Student: Which surface does this minibinder cover on its target, an Imm61 family immunity protein from Microbacterium?

Target: MVDGARRVEEALAKLPVVRGMDVAFTEEFLSLAARAGYTPNREGAHSLSLANTGGEIRYTVSPYQGGYLLSSAERAEEPEGLMWAAELRYVEVMLARLLAVALRSREGMEPVRLPIGWEEAADQFEAIDFGDGWTGLARGGSPLALKVADRNPLHPVIQLSYLLVGAFDEVLVSLSSGDGAPLLIPYIRPPRR

Starting binder: MNRSKRRIIREILEYAFQDKKPTKEELVEFMLEILGGKDREKAEKEVEEHWPEILEIWKSIRR

Backbone model:
């Protein structure tokens, strides 16, 4: 079980670049990544990785099954899948959430603390448990073309639901502004006492 | 600490403690909060047993 996802990623890393699908992040996202201390590197023509200055965290985005697979690795560990999405923009929002942790710390901003409980999805969405360790979202009964690996009791898909209510540009601005404006003002919190 | 626990600890530290070094007590209290108040003694033992690694993870978040 533990080795299955790792073996798939190892096989993907050894395959020739898949024709017809490139990973190309927006300029807005790349600006946020740079502020967070993450440097992009191309992995052939179709994949891109992001690593922080210390090399502790590495994210890789690769074409996969008609969409994009986001993977992460810590230190020298094998990558594990975090998210699949049919649209790169969903992956950029997830990455922006992850990188904003470092960005806000580096720039002395208050942390963003989105709801994490399974029953706390943003009102516009219904959380989906696919039953295999993967989760998703539906809007108005229609599933979004994305799957997020669960981290019970911290549910990343629930956090994502609060970001997907906004326009992409507004989400990135909110994650990188000190007060969370325009979308995240309610979620800017000091540590508990 | 096994890989799965390590990832969960990292996510907790990023979520609740990215801007301030936790104490053992603060981390235990947060863990109990997200687990519904269960198994304080287990959480205390886990945090105490792995504290050096937990601090290394926390430091890595700040890089």

Tutor: Mainly through its first helix, it covers an acidic patch around the target's Glu74, Glu77 and Glu80, and a greasier area around Val101, Ile116 and Leu154, bordered by arginines. Every structure and outcome here is computed, with no experiment to confirm it.

Student: What do the changes E14M and R62M do to the binder?

Tutor: They are predicted to strengthen binding, and this mutant becomes the baseline. Glu14 lay against the target's Val101; Met14 also reaches Leu98, plausibly suiting these nonpolar neighbours better than a charge does. Met62 only grazes the target, and the two effects can't be separated.

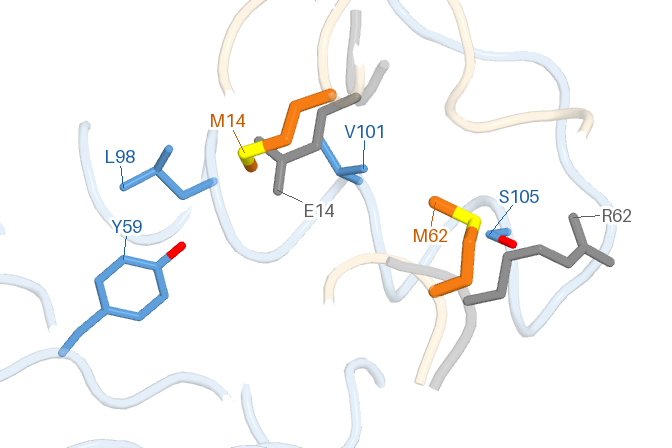
E14M and R62M near the target's Leu98, Val101 and Ser105, with old side chains gray, new ones orange and target residues blue. Only one of the repeated predictions is pictured each time, with dashes for its possible hydrogen bonds; the discussion ignores those that don't recur across predictions.

Student: How about E11A, I12M and Y15Q?

Tutor: Predicted affinity holds steady, so the baseline stays. Ala11 gives up a salt bridge to the target's Arg97, while Met12 still touches Leu154. Gln15 covers less than tyrosine but keeps the hydrogen bond to the target's Leu114 backbone and adds one to Gln159, which may compensate.

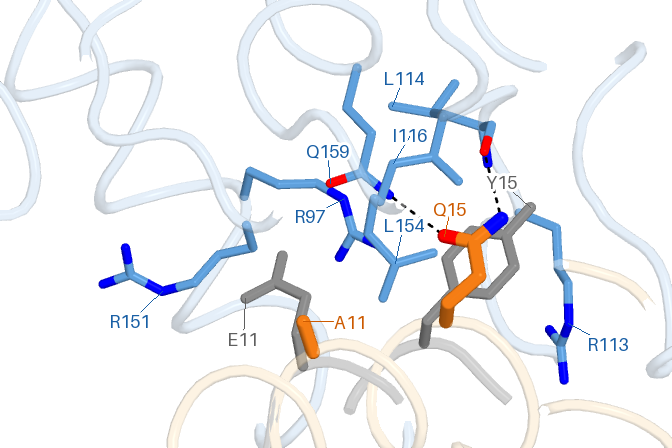
Y15Q and E11A with the target's Arg97, Leu114, Leu154 and Gln159.

Student: And E11R, A16I, I34Y and L35Q?

Tutor: The modelled interaction is about as strong, and none is kept. Arg11 pairs with the target's Glu80 but sits near the like-charged Arg151. Ile16 gains contact with its Leu154, Tyr34 stays on Pro153 and Leu154, and Gln35 leaves Pro153. Gains and losses may cancel.

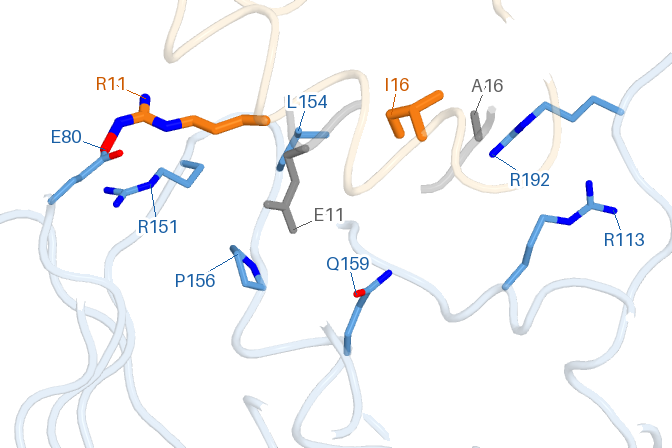
E11R and A16I with the target's Glu80, Arg151 and Leu154.

Student: What happens with R3E and R10L?

Tutor: Predicted affinity falls sharply, and the binder has no reliable placement. Its Arg3 and Arg10 formed salt bridges with the target's Glu80 and Glu74. Glutamate would face repulsion there, and leucine cannot pair with a charge, so either could be responsible.

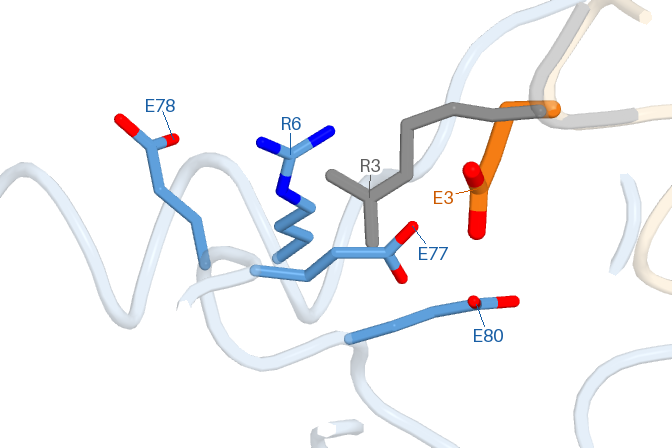
R3E overlaid on the baseline pose, by the target's Glu77, Glu78 and Glu80.

Student: What about E11A, I12L, Y15V and I61T?

Tutor: This mutant is a far poorer predicted binder, with no dependable pose. Ala11 was tolerated earlier, which points toward the other changes. Valine is one suspect, since it cannot reach the target's Leu114 backbone with a side-chain hydrogen bond as tyrosine and glutamine do.

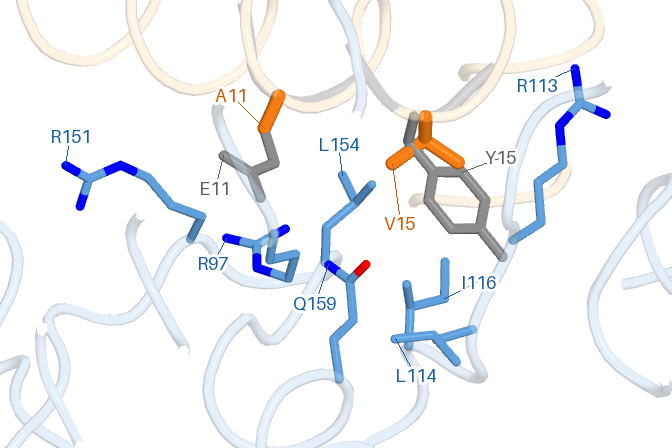
Y15V and E11A overlaid on the baseline pose, by the target's Arg97, Leu114 and Ile116.

Student: Suppose we take R10T, E11S, Y15V and D19R.

Tutor: It underperforms badly in silico, and its position is uncertain. Valine again replaces Tyr15, and threonine cannot supply Arg10's salt bridge to the target's Glu74. Asp19, which rested on the target's Pro111, also reverses charge, so blame is hard to assign.

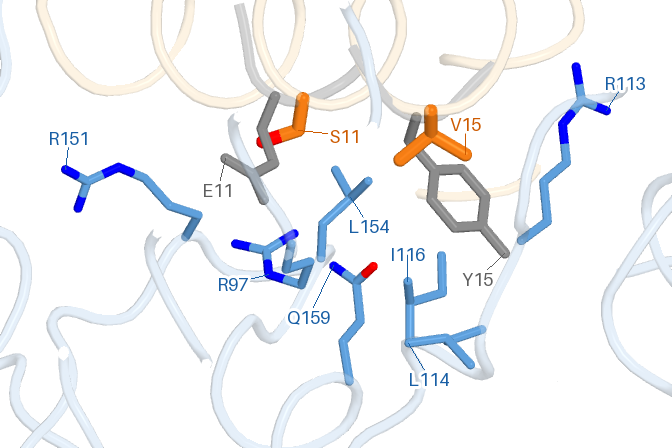
Y15V and E11S overlaid on the baseline pose, by the target's Arg97, Leu114 and Leu154.

Student: How do R7Y and E11F fare?

Tutor: They are predicted to weaken binding greatly, leaving no trustworthy pose. The binder's Arg7 paired with the target's Glu80, and its Glu11 with Arg97. Neutral rings can form neither bridge and may crowd the interface.

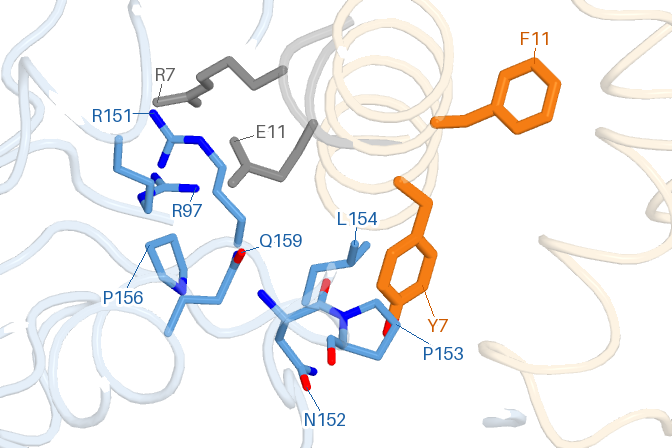
R7Y and E11F overlaid on the baseline pose, by the target's Arg97, Arg151 and Leu154.

Student: And E11D, Q18S and S60E?

Tutor: Predicted affinity rises greatly, and all three enter the baseline. Glu60 keeps serine's backbone hydrogen bond to the target's Asn52, adding contact with Glu56 and a salt bridge to Arg75. Ser18 trades packing on the target's Val101 and Pro111 for a backbone hydrogen bond to Ser105, while Asp11 loses the Arg97 bridge. The new charge pair on the third helix is a plausible contributor, though it isn't isolated.

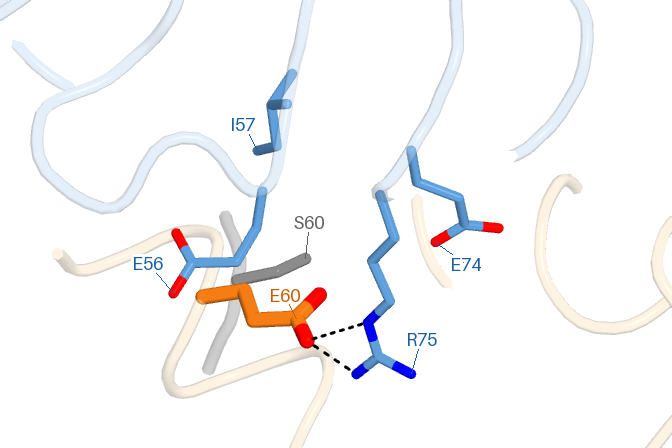
S60E with the target's Glu56, Glu74 and Arg75.

Student: What comes of I34M and R63I?

Tutor: The modelled interaction gets weaker, so both are dropped. Met34 keeps the target's Pro153 and Leu154 and adds Ile116. Ile63, however, loses arginine's salt bridge to the target's Glu56 and its backbone hydrogen bond to Arg106, which seems the likelier cost.

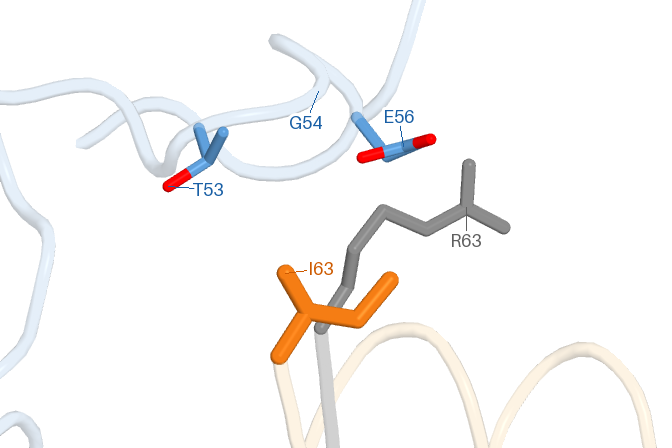
R63I with the target's Thr53, Gly54 and Glu56.

Student: How about R3H and S18A?

Tutor: This mutant underperforms in silico. Arg3 bridged the target's Glu77 and Glu80 and bonded to the Glu78 backbone; histidine, shorter and mostly neutral, holds only Glu80. Ala18 also loses the bond to the target's Ser105, so both may contribute.

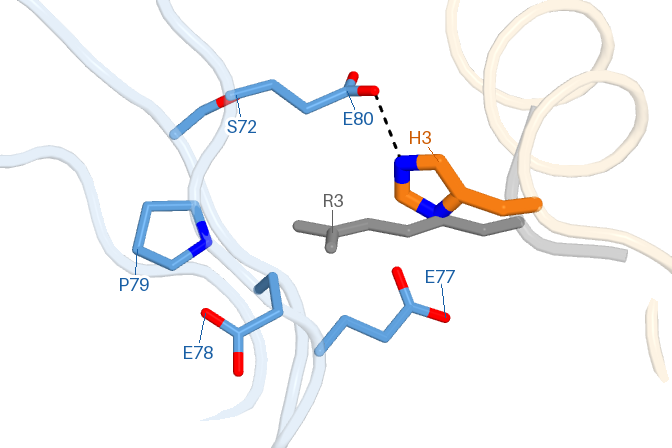
R3H with the target's Glu77, Glu78 and Glu80.

Student: What do R7Y, Y15T, K20Q and F30E do?

Tutor: Predicted affinity falls steeply, and the binder shifts. Tyr7 loses the bridge to the target's Glu80, and Thr15 retains only Arg113 of tyrosine's partners. Gln20 remains peripheral. Glu30 gains bridges to the target's Arg113 and Arg192, apparently too little to offset the losses.

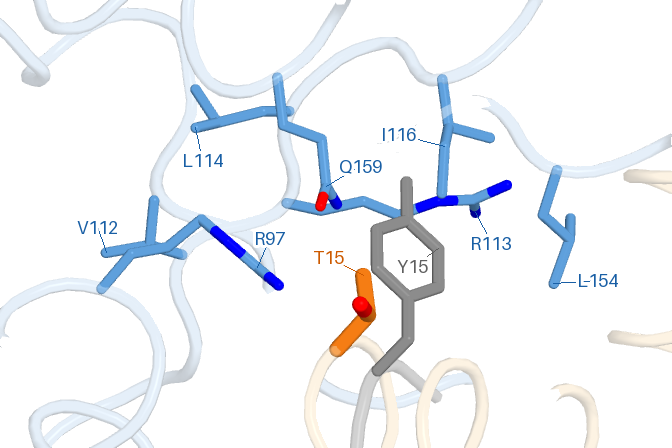
Y15T with the target's Arg113, Leu114, Ile116 and Gln159.

Student: And R7N, Y15F, S18V and F30Y?

Tutor: The modelled interaction gets much weaker, with no clear pose. Asn7 lacks the charge that paired with the target's Glu80, and Phe15 lacks the hydroxyl to bond with its Leu114. With two more changes present, neither explanation is certain.

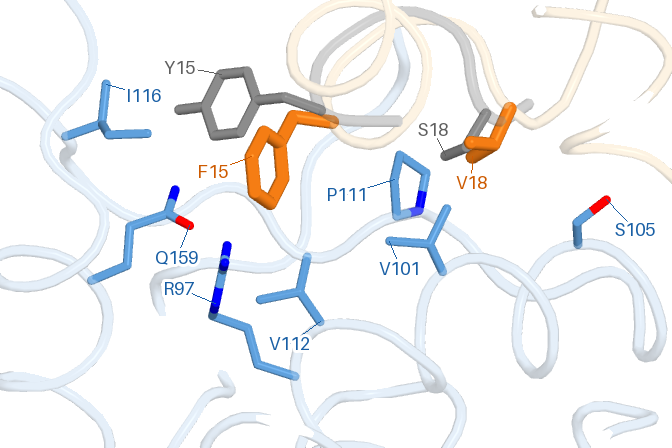
Y15F and S18V with the target's Val101, Ser105, Ile116 and Gln159.

Student: What about R10N and I12F?

Tutor: They make a much poorer predicted binder that cannot be placed reliably. Once more, Arg10's bridge to the target's Glu74 is removed. Ile12 only brushed the target's Leu154, though a bulky ring there might also disturb the fit.

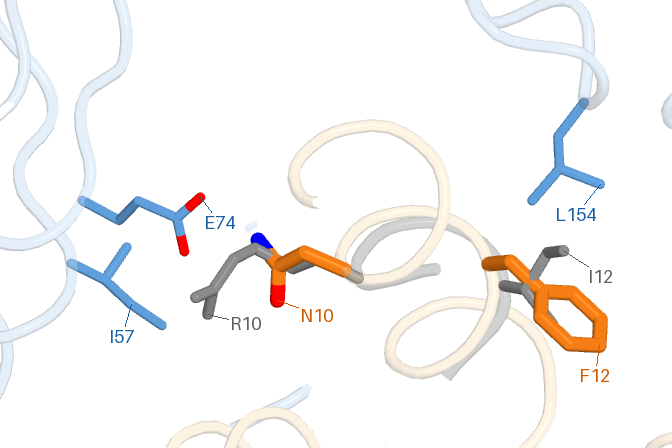
R10N and I12F overlaid on the baseline pose, by the target's Ile57, Glu74 and Leu154.

Student: How do D11S, M14R, Y15Q and I34V turn out?

Tutor: Predicted affinity falls a long way, and the pose is unresolved. Gln15 was tolerated in another combination. Arg14 would bring a charge against the target's Leu98 and Val101, and the shorter Val34 may cover its Pro153 and Leu154 less well.

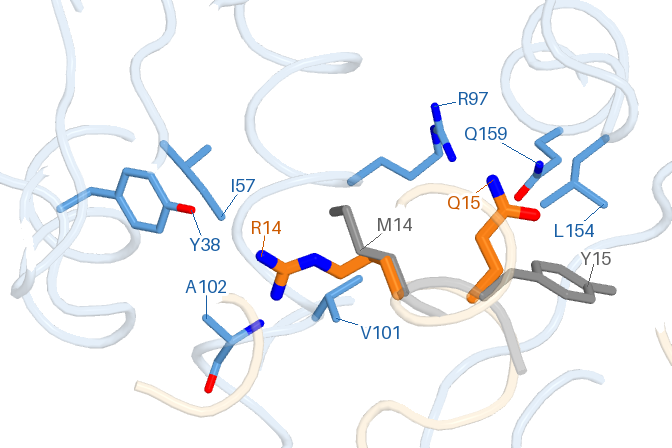
Y15Q and M14R overlaid on the baseline pose, by the target's Arg97, Val101 and Gln159.

Student: And E26L with I61S?

Tutor: Predicted binding is essentially unchanged, so the baseline stands. Leu26 picks up the target's Arg193, while Ser61, like isoleucine, only skims its Ile57 and Ala102. Both positions appear marginal.

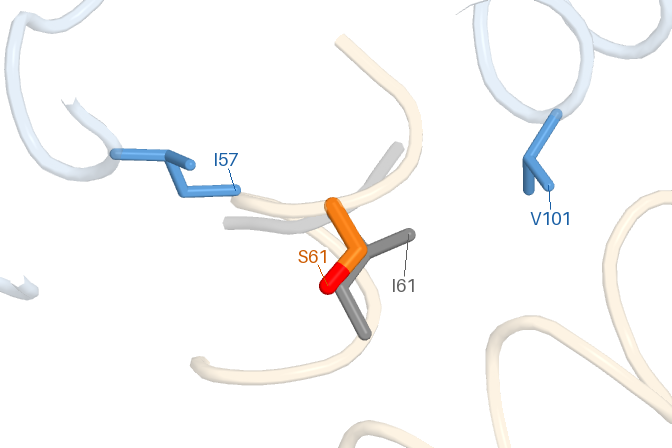
I61S with the target's Ile57 and Val101.

Student: What happens with M14A, L35M, I57Y and M62R?

Tutor: The mutant outperforms the baseline in silico and replaces it. Unlike the binder's Ile57, Tyr57 reaches the target, lying against Arg75, a good partner for an aromatic ring. The restored Arg62 hydrogen-bonds to the target's Ser105, although Ser18's bond there disappears. Ala14 keeps the target's Val101 but not Leu98, and Met35 makes no lasting contact. The third helix's new contacts may explain the gain.

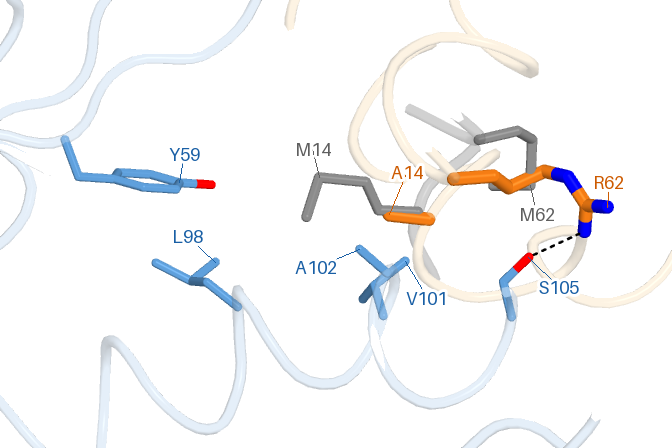
M14A and M62R with the target's Leu98, Val101 and Ser105.

Student: Which design comes out on top?

Tutor: That last mutant, a far better predicted binder than the start, with a confidently modelled interface. It carries E11D, E14A, Q18S, L35M, I57Y and S60E.

Final binder: MNRSKRRIIRDILAYAFSDKKPTKEELVEFMLEIMGGKDREKAEKEVEEHWPEILEYWKEIRR

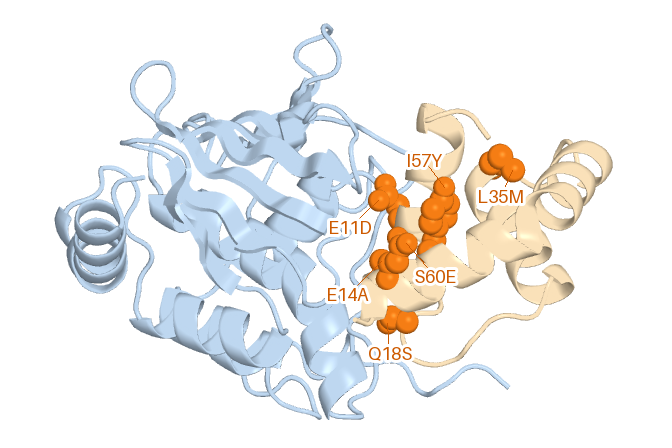
The final complex, with the target pale blue, the binder pale orange and side chains that differ from the start as orange spheres.

Student: So what does this target want from a binder?

Tutor: The predictions favor arginines at binder positions 3, 7 and 10, facing the target's Glu77, Glu80 and Glu74. Every mutant replacing one fares worse, though always alongside other changes. Position 15 suits a side chain able to hydrogen-bond to the target's Leu114 backbone, with tyrosine also covering Ile116 and Leu154. Nonpolar residues fit at 14, against the target's Val101, and at 34, against Pro153 and Leu154.

On the binder's far end, they favor Tyr57 and Glu60 around the target's Arg75, Arg62 by its Ser105, and Arg63 paired with its Glu56. Position 11 tolerates several side chains. The changes to avoid are those that remove the anchoring arginines, put valine, threonine or phenylalanine at 15, or place arginine at 14.